The site on this target, a ribbon-helix-helix antitoxin protein from Eubacteriales, posed a problem of mixed chemistry. Its helices set hydrophobic side chains right beside charged ones, so a binder had to cover nonpolar surface without leaving buried charges unpaired. The binder was a nanobody of 123 residues. All structures and changes in binding described here were computed, and none was measured experimentally.

Target sequence: MLSKNVFIDGIERLVLEYKDKGFDMTKEKAEQWYSFMKNMSESEFNRKIDNCLMTCRRSPTMADVLDIKDNPNETQRPQIPYI

Starting nanobody: QVQLVESGGGLVQAGGSLRLSCAASGRNFDLYRMAWFRQAPGKEREFVAAVSTGGSTNYADSVKGRFTISRDNAKNTVFLQMNSLKPEDTAVYYCAAGNILSDSLAPESFAYWGQGTQVTVSS

A model of the two together, with the target as the first chain:
Amino acid sequence: MLSKNVFIDGIERLVLEYKDKGFDMTKEKAEQWYSFMKNMSESEFNRKIDNCLMTCRRSPTMADVLDIKDNPNETQRPQIPYI
Amino acid sequence: QVQLVESGGGLVQAGGSLRLSCAASGRNFDLYRMAWFRQAPGKEREFVAAVSTGGSTNYADSVKGRFTISRDNAKNTVFLQMNSLKPEDTAVYYCAAGNILSDSLAPESFAYWGQGTQVTVSS
Repeated sequence: MLSKNVFIDGIERLVLEYKDKGFDMTKEKAEQWYSFMKNMSESEFNRKIDNCLMTCRRSPTMADVLDIKDNPNETQRPQIPYI
Repeated sequence: QVQLVESGGGLVQAGGSLRLSCAASGRNFDLYRMAWFRQAPGKEREFVAAVSTGGSTNYADSVKGRFTISRDNAKNTVFLQMNSLKPEDTAVYYCAAGNILSDSLAPESFAYWGQGTQVTVSS
């Protein structure tokens, strides 16, 4: 299982970037996030934190960190042409 | 990650008092529960006191009523007020930090440790 220390180190990286944007991590919230992330490898977890830091402009939700798409089977979205 | 530095140790006569401080450096002190442990020569490291992020405290039976743990989250500092000191309180005192996902008081549940400060209580 993902080390709880590695998990908290990743959360600290999110707090650094997003605290001034409203990111708040309580014990209860950390427990819930860990329950969904505990089966990731350390490298996968750190990669998801990295991706979130590179793409999320606001305080991330757990779905933002997990990179959950609206439809898992969606393969392509049409690019809307600009006239 | 957090680095911990203890201070306030020294030599004191039995019945005296000392106040230990633990300065935490690093981010997000609020993500860590904090504890004091102690180790006398030839003995295993023993739990003394712990304080949660929310301020709930736990004490070893041997120190209840004599020691008080507190934390100042604004200053990233933990304190141990030690009153009515006895020679058997003589030890190296360690500050420890564990992540908020564990409630265990076992030393193995604490990932970060200071270098320790010596407390010597003379008769």

Residues are numbered sequentially along each chain, without an antibody scheme. In the starting model, CDR1 lay against target Ile8, Glu12 and their neighbours, while CDR3 reached between the helical segments bearing target Phe7 and Tyr34. Each step mutated the template, meaning the best nanobody so far.

## Step 1

Arg27Trp, Leu101Glu and Tyr112Lys were predicted to weaken binding greatly, and no reliable pose emerged. Leu101 had nestled among target Lys4, Phe7, Ile8, Ala30, Glu31 and Tyr34. A carboxylate probably suited this largely nonpolar pocket poorly, although the other mutations could have contributed.

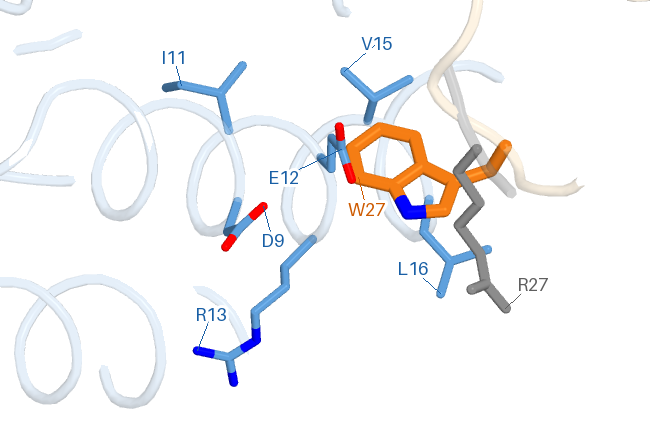
Arg27Trp, overlaid on the template's pose, with the old side chain gray, the new one orange and target residues, including Glu12 and Leu16, blue. Here and below, any dashes link polar atoms that lie close in one sampled model; the text counts only contacts that most of the models share.

## Step 2

With Arg27Met, Asn99Gln and Ile100Asn, the nanobody was far less likely to bind, by the model, which could not place it with confidence. Asn99 had hydrogen-bonded to target Asn5, and Ile100 had rested against target Lys27. Lengthening the first and making the second polar may have disturbed both contacts.

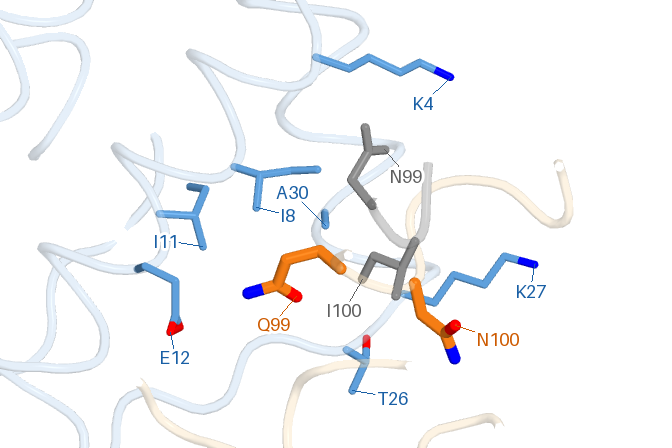
Asn99Gln and Ile100Asn near target Lys4, Ile8 and Lys27.

## Step 3

Asn28Lys, Asn99Tyr and Leu101Ile were predicted to destabilize the complex severely. The new contacts were uncertain, but tyrosine may have crowded target Lys4 and Ile8, while isoleucine, branching nearer the backbone, may have fitted leucine's pocket badly.

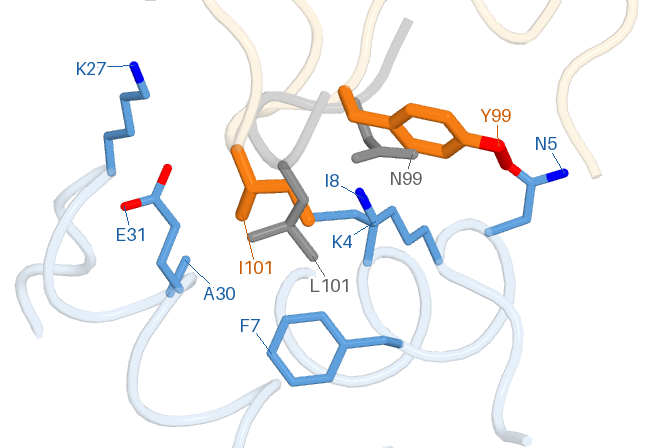
Leu101Ile and Asn99Tyr with target Lys4, Asn5, Phe7 and Ile8.

## Step 4

The pair Asn99Met and Leu101Gln sharply diminished predicted binding and gave no dependable structure. Methionine could not reproduce the amide's hydrogen bond to target Asn5, and glutamine brought a polar group where leucine had met target Phe7. Either mismatch could have been responsible.

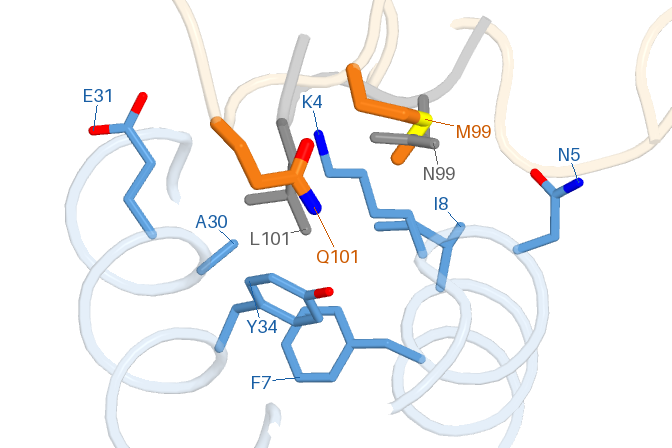
Leu101Gln and Asn99Met beside target Asn5, Phe7 and Tyr34.

## Step 5

Ile100Trp with Tyr112Arg was predicted to impair binding heavily, leaving the pose unresolved. The indole may have been too bulky beside target Lys27, and the tyrosine that had hydrogen-bonded to target Asp9 was gone.

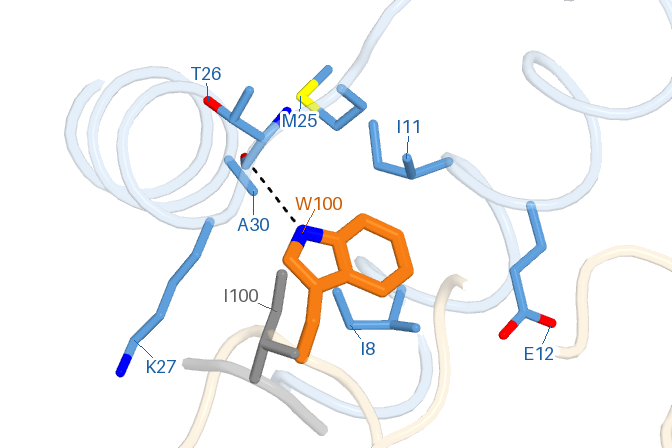
Ile100Trp near target Ile8, Met25 and Lys27.

## Step 6

Arg27Tyr, Tyr32Leu and Leu101Tyr made binding much less likely, by the model, and no trustworthy arrangement was found. Leucine lacked the hydroxyl with which Tyr32 could bond to target Glu12, and a phenol ring may have overfilled the pocket around Leu101.

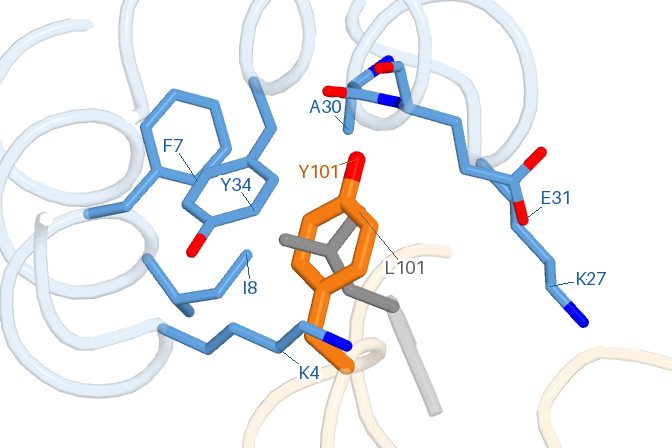
Leu101Tyr among target Phe7, Ala30 and Tyr34.

## Step 7

Predicted binding weakened greatly with Asn99Ile and Ile100Glu, and the new contacts could not be assigned. Glutamate might in principle have paired with target Lys27, but any such benefit apparently failed to offset the loss of the Asn99 amide and the Ile100 packing.

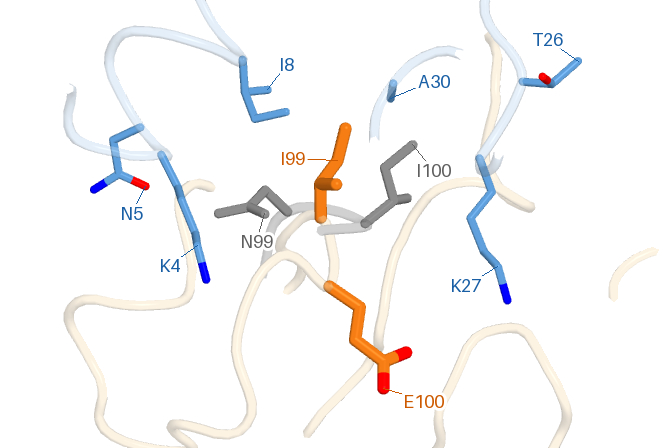
Asn99Ile and Ile100Glu with target Asn5, Ile8 and Lys27.

## Step 8

Asn28Lys and Leu31Val were predicted to diminish binding. Val31 still touched target Ile8, Glu12 and Met25, while Lys28 made a backbone hydrogen bond to Glu12 and reached Leu16. Binder Asp30 gained a salt bridge to target Lys19, but binder Gln1 and Asn99 lost contact with Glu12 and Lys4, respectively. This exchange did not clearly explain the result, though the shorter valine may have packed less snugly.

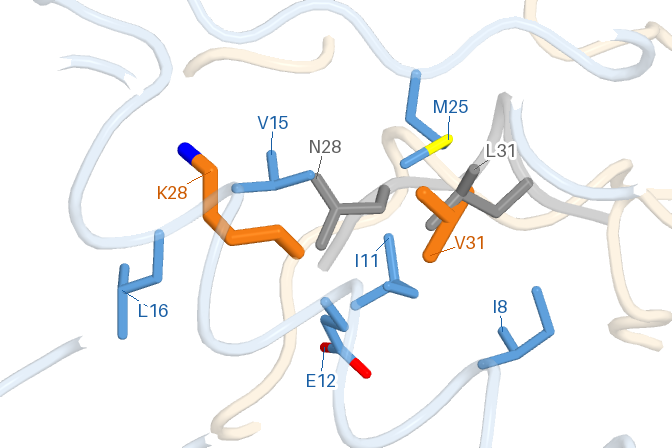
Leu31Val and Asn28Lys against target Ile8, Glu12, Leu16 and Met25.

## Step 9

Together, Tyr32His, Asn99Ile and Asp103Glu strongly destabilized the modelled complex, whose geometry became uncertain. The original residues had made polar links to target Glu12, Asn5 and Lys27, respectively. Isoleucine had no polar group to offer, and the altered reach of the other two may have strained their links.

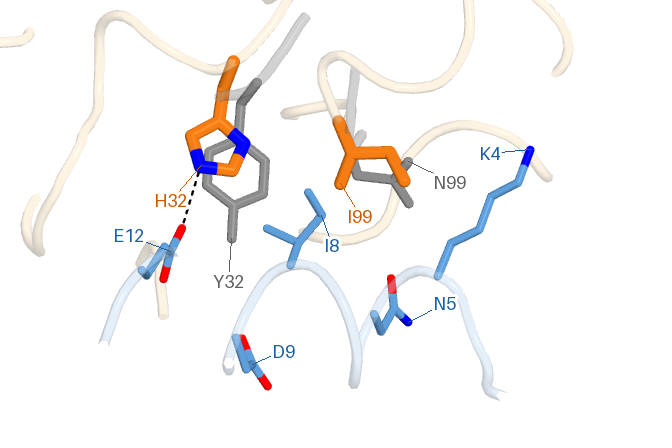
Asn99Ile and Tyr32His near target Asn5, Ile8 and Glu12.

## Step 10

Ile100Met and Ala111Asp were predicted to improve binding, and this variant replaced the starting design as the template. Whereas Ile100 had touched only target Lys27, Met100 also reached Ile8, Met25 and Thr26, plausibly because its unbranched chain could follow the surface. Asp111 turned a glancing contact with target Asn5 into a hydrogen bond.

Elsewhere, binder Arg27 gained a salt bridge to target Asp9 and binder Leu31 met target Ile11, while the bond from binder Gln1 to target Glu12 disappeared. The two mutations' contributions could not be separated.

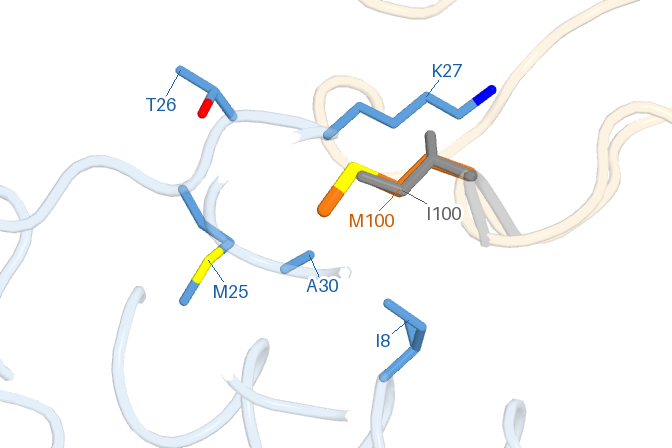
Ile100Met with target Ile8, Met25, Thr26 and Lys27.

## Step 11

Arg27Gly, Tyr32Arg and Leu101Phe severely impaired predicted binding, with no credible pose. Glycine removed the side chain that had formed salt bridges with target Asp9 and Glu12. Arginine at position 32 apparently did not compensate, and phenylalanine may have been too wide for the pocket.

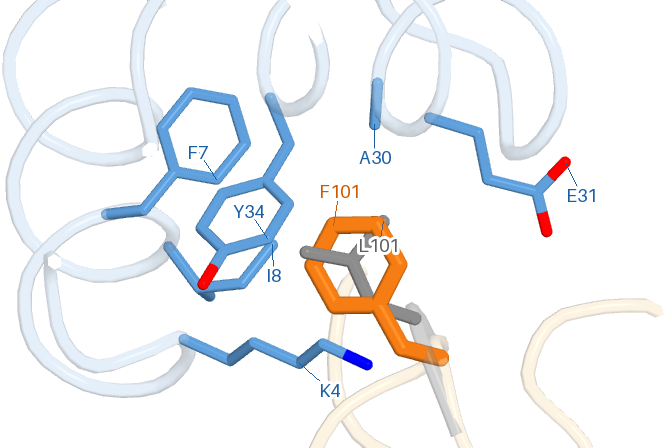
Leu101Phe among target Phe7, Ala30 and Tyr34.

## Step 12

A variant carrying Leu31Val and Asp103Arg was far less likely to bind, by the model, and could not be positioned reliably. Asp103 had formed a salt bridge with target Lys27, so arginine would have brought like charges together. Since Leu31Val had retained a pose in step 8, albeit in another background, the charge reversal was the stronger suspect.

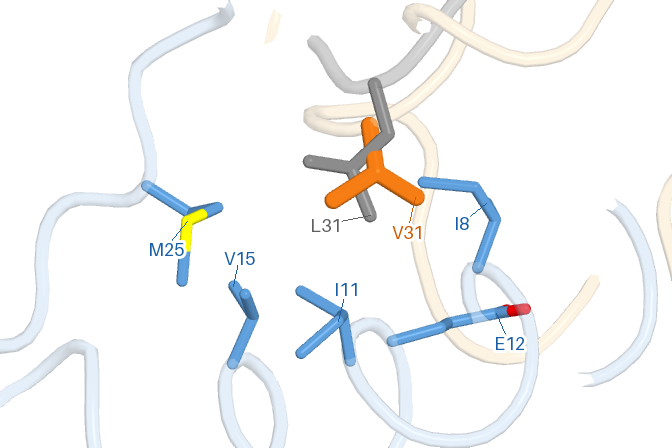
Leu31Val beside target Ile8, Ile11 and Met25.

## Step 13

Asn28Thr, Asp30Leu and Met34Arg were predicted to stabilize the complex, and all three entered the template. Thr28 hydrogen-bonded to target Glu12, which Asn28 had merely touched. Leu30 gave up aspartate's salt bridge to target Lys19, but lay against Glu12 and bonded to it through the backbone. Position 34 made no lasting target contact before or after.

Binder Leu31 added its own backbone bond to Glu12 and reached target Val15, while binder Tyr32 left Glu12 for target Asp9. The gain may have come from the loop surrounding the Glu12 carboxylate with donors, which can replace the water that a buried charge loses.

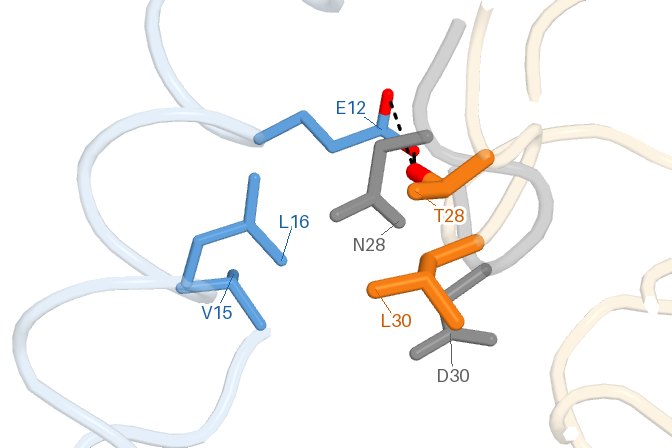
Asn28Thr and Asp30Leu near target Glu12, Val15 and Leu16, with the old binder overlaid on the new pose.

## Step 14

Thr28Asn, Leu30Phe, Leu31Asp and Leu101Phe were predicted to diminish binding drastically, and the pose was indeterminate. Leu31 had covered target Ile8, Ile11, Val15 and Met25, so aspartate offered a charge to a hydrophobic patch beside the acidic Glu12. Losing the Thr28 hydroxyl and enlarging residue 101 may have added to the cost.

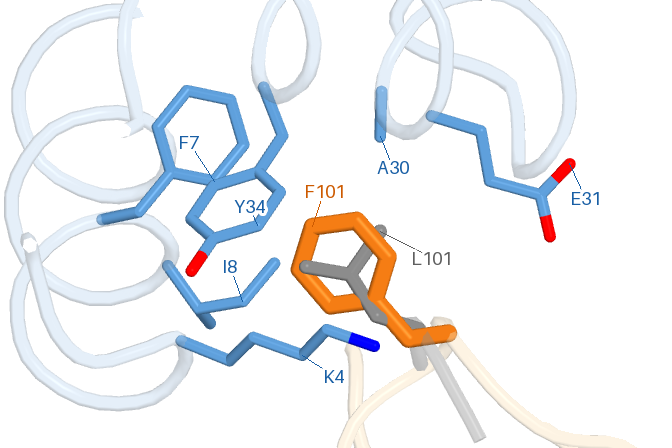
Leu101Phe with target Lys4, Phe7, Glu31 and Tyr34.

## Step 15

Leu31Phe and Tyr32Phe weakened predicted binding. Phe31 kept leucine's packing partners but lost the backbone bond to target Glu12, and binder Thr28 and Leu30 also let go of that residue. Phe32 still touched target Ile8 but lacked tyrosine's hydrogen bonds to Asn5 and Asp9. The larger residue 31, the missing hydroxyl or both may have shifted the loop.

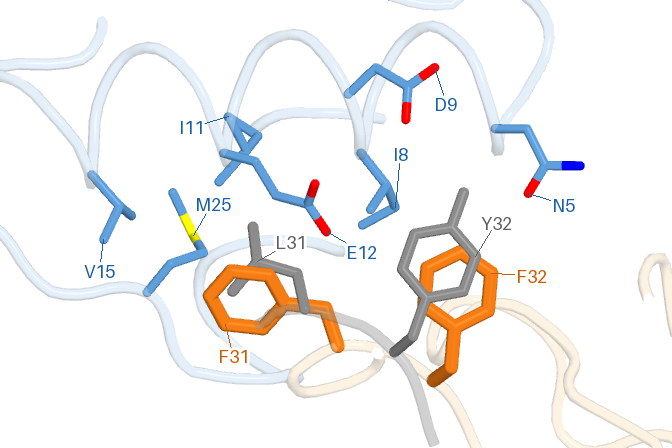
Leu31Phe and Tyr32Phe against target Asn5, Ile8, Asp9 and Glu12.

## Step 16

Binding was predicted to be greatly impaired by Arg27Tyr, Phe29Tyr, Met100Gln and Leu101Val. No firm structure was available, but tyrosine could not replace arginine's salt bridges to target Asp9 and Glu12. The polar Gln100 and short Val101 probably also offered poorer packing around target Ile8.

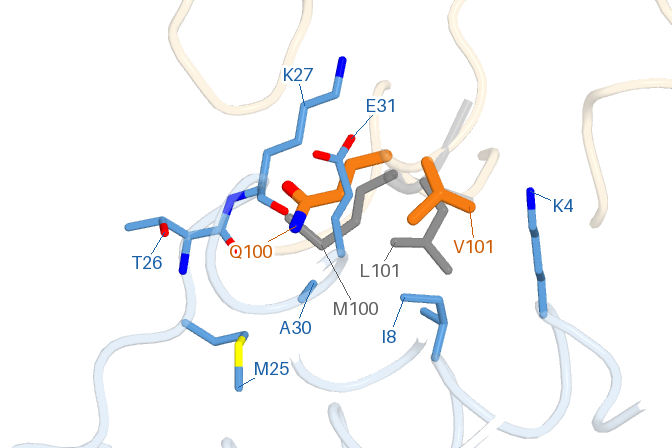
Leu101Val and Met100Gln near target Ile8, Lys27 and Ala30.

## Step 17

Leu30Val, Gly54Asp, Gly98Val and Ser102Val were predicted to boost binding and were carried forward. Val30 preserved the packing and backbone bond at target Glu12, and the other three new residues made no persistent target contact. Binder Tyr32 regained packing against Glu12, as did binder Asn99 against target Lys4. The mutated residues' own contacts did not explain the gain, which may have reflected altered loop shape.

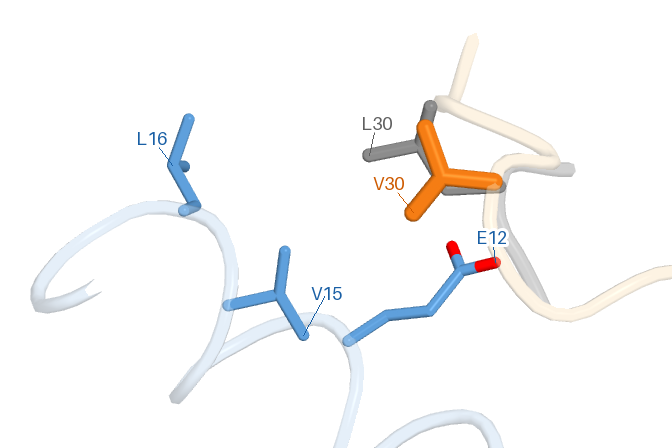
Leu30Val beside target Glu12, Val15 and Leu16.

## The resulting design

The step 17 variant was the best overall and, by the model, far more likely to bind than the starting nanobody, with a confidently predicted interface. Relative to the start, it carried Asn28Thr, Asp30Val, Met34Arg, Gly54Asp, Gly98Val, Ile100Met, Ser102Val and Ala111Asp.

Final sequence: QVQLVESGGGLVQAGGSLRLSCAASGRTFVLYRRAWFRQAPGKEREFVAAVSTDGSTNYADSVKGRFTISRDNAKNTVFLQMNSLKPEDTAVYYCAAVNMLVDSLAPESFDYWGQGTQVTVSS

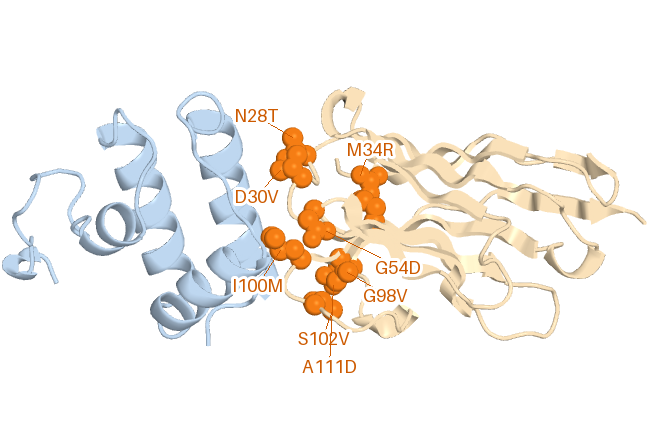
The final complex, with the target pale blue, the binder pale orange and side chains that differ from the start as orange spheres.

## What the site favored

The predictions favored an aliphatic centre on the binder: Leu101 in the pocket by target Phe7 and Tyr34, Leu31 on the patch around target Ile11 and Val15, and a flexible Met100 between target Ile8 and Lys27.

Around it, they favored matched polar partners. Target Asp9 and Glu12 were met by the positive charge of Arg27, the hydroxyls of Thr28 and Tyr32, and the backbone of residues 30 and 31, with leucine or valine accepted at 30. Binder Asn99 and Asp111 hydrogen-bonded to target Asn5, and the acidic Asp103 paired with target Lys27.

Because every step combined mutations, rules for single positions remained inferences. Within that limit, the predictions argued against replacing Leu31 or Leu101, even with other hydrophobic residues, against polar or very bulky side chains at 100, and against giving up the charge of Arg27, the hydroxyl of Tyr32, the short amide of Asn99 or the negative charge at 103.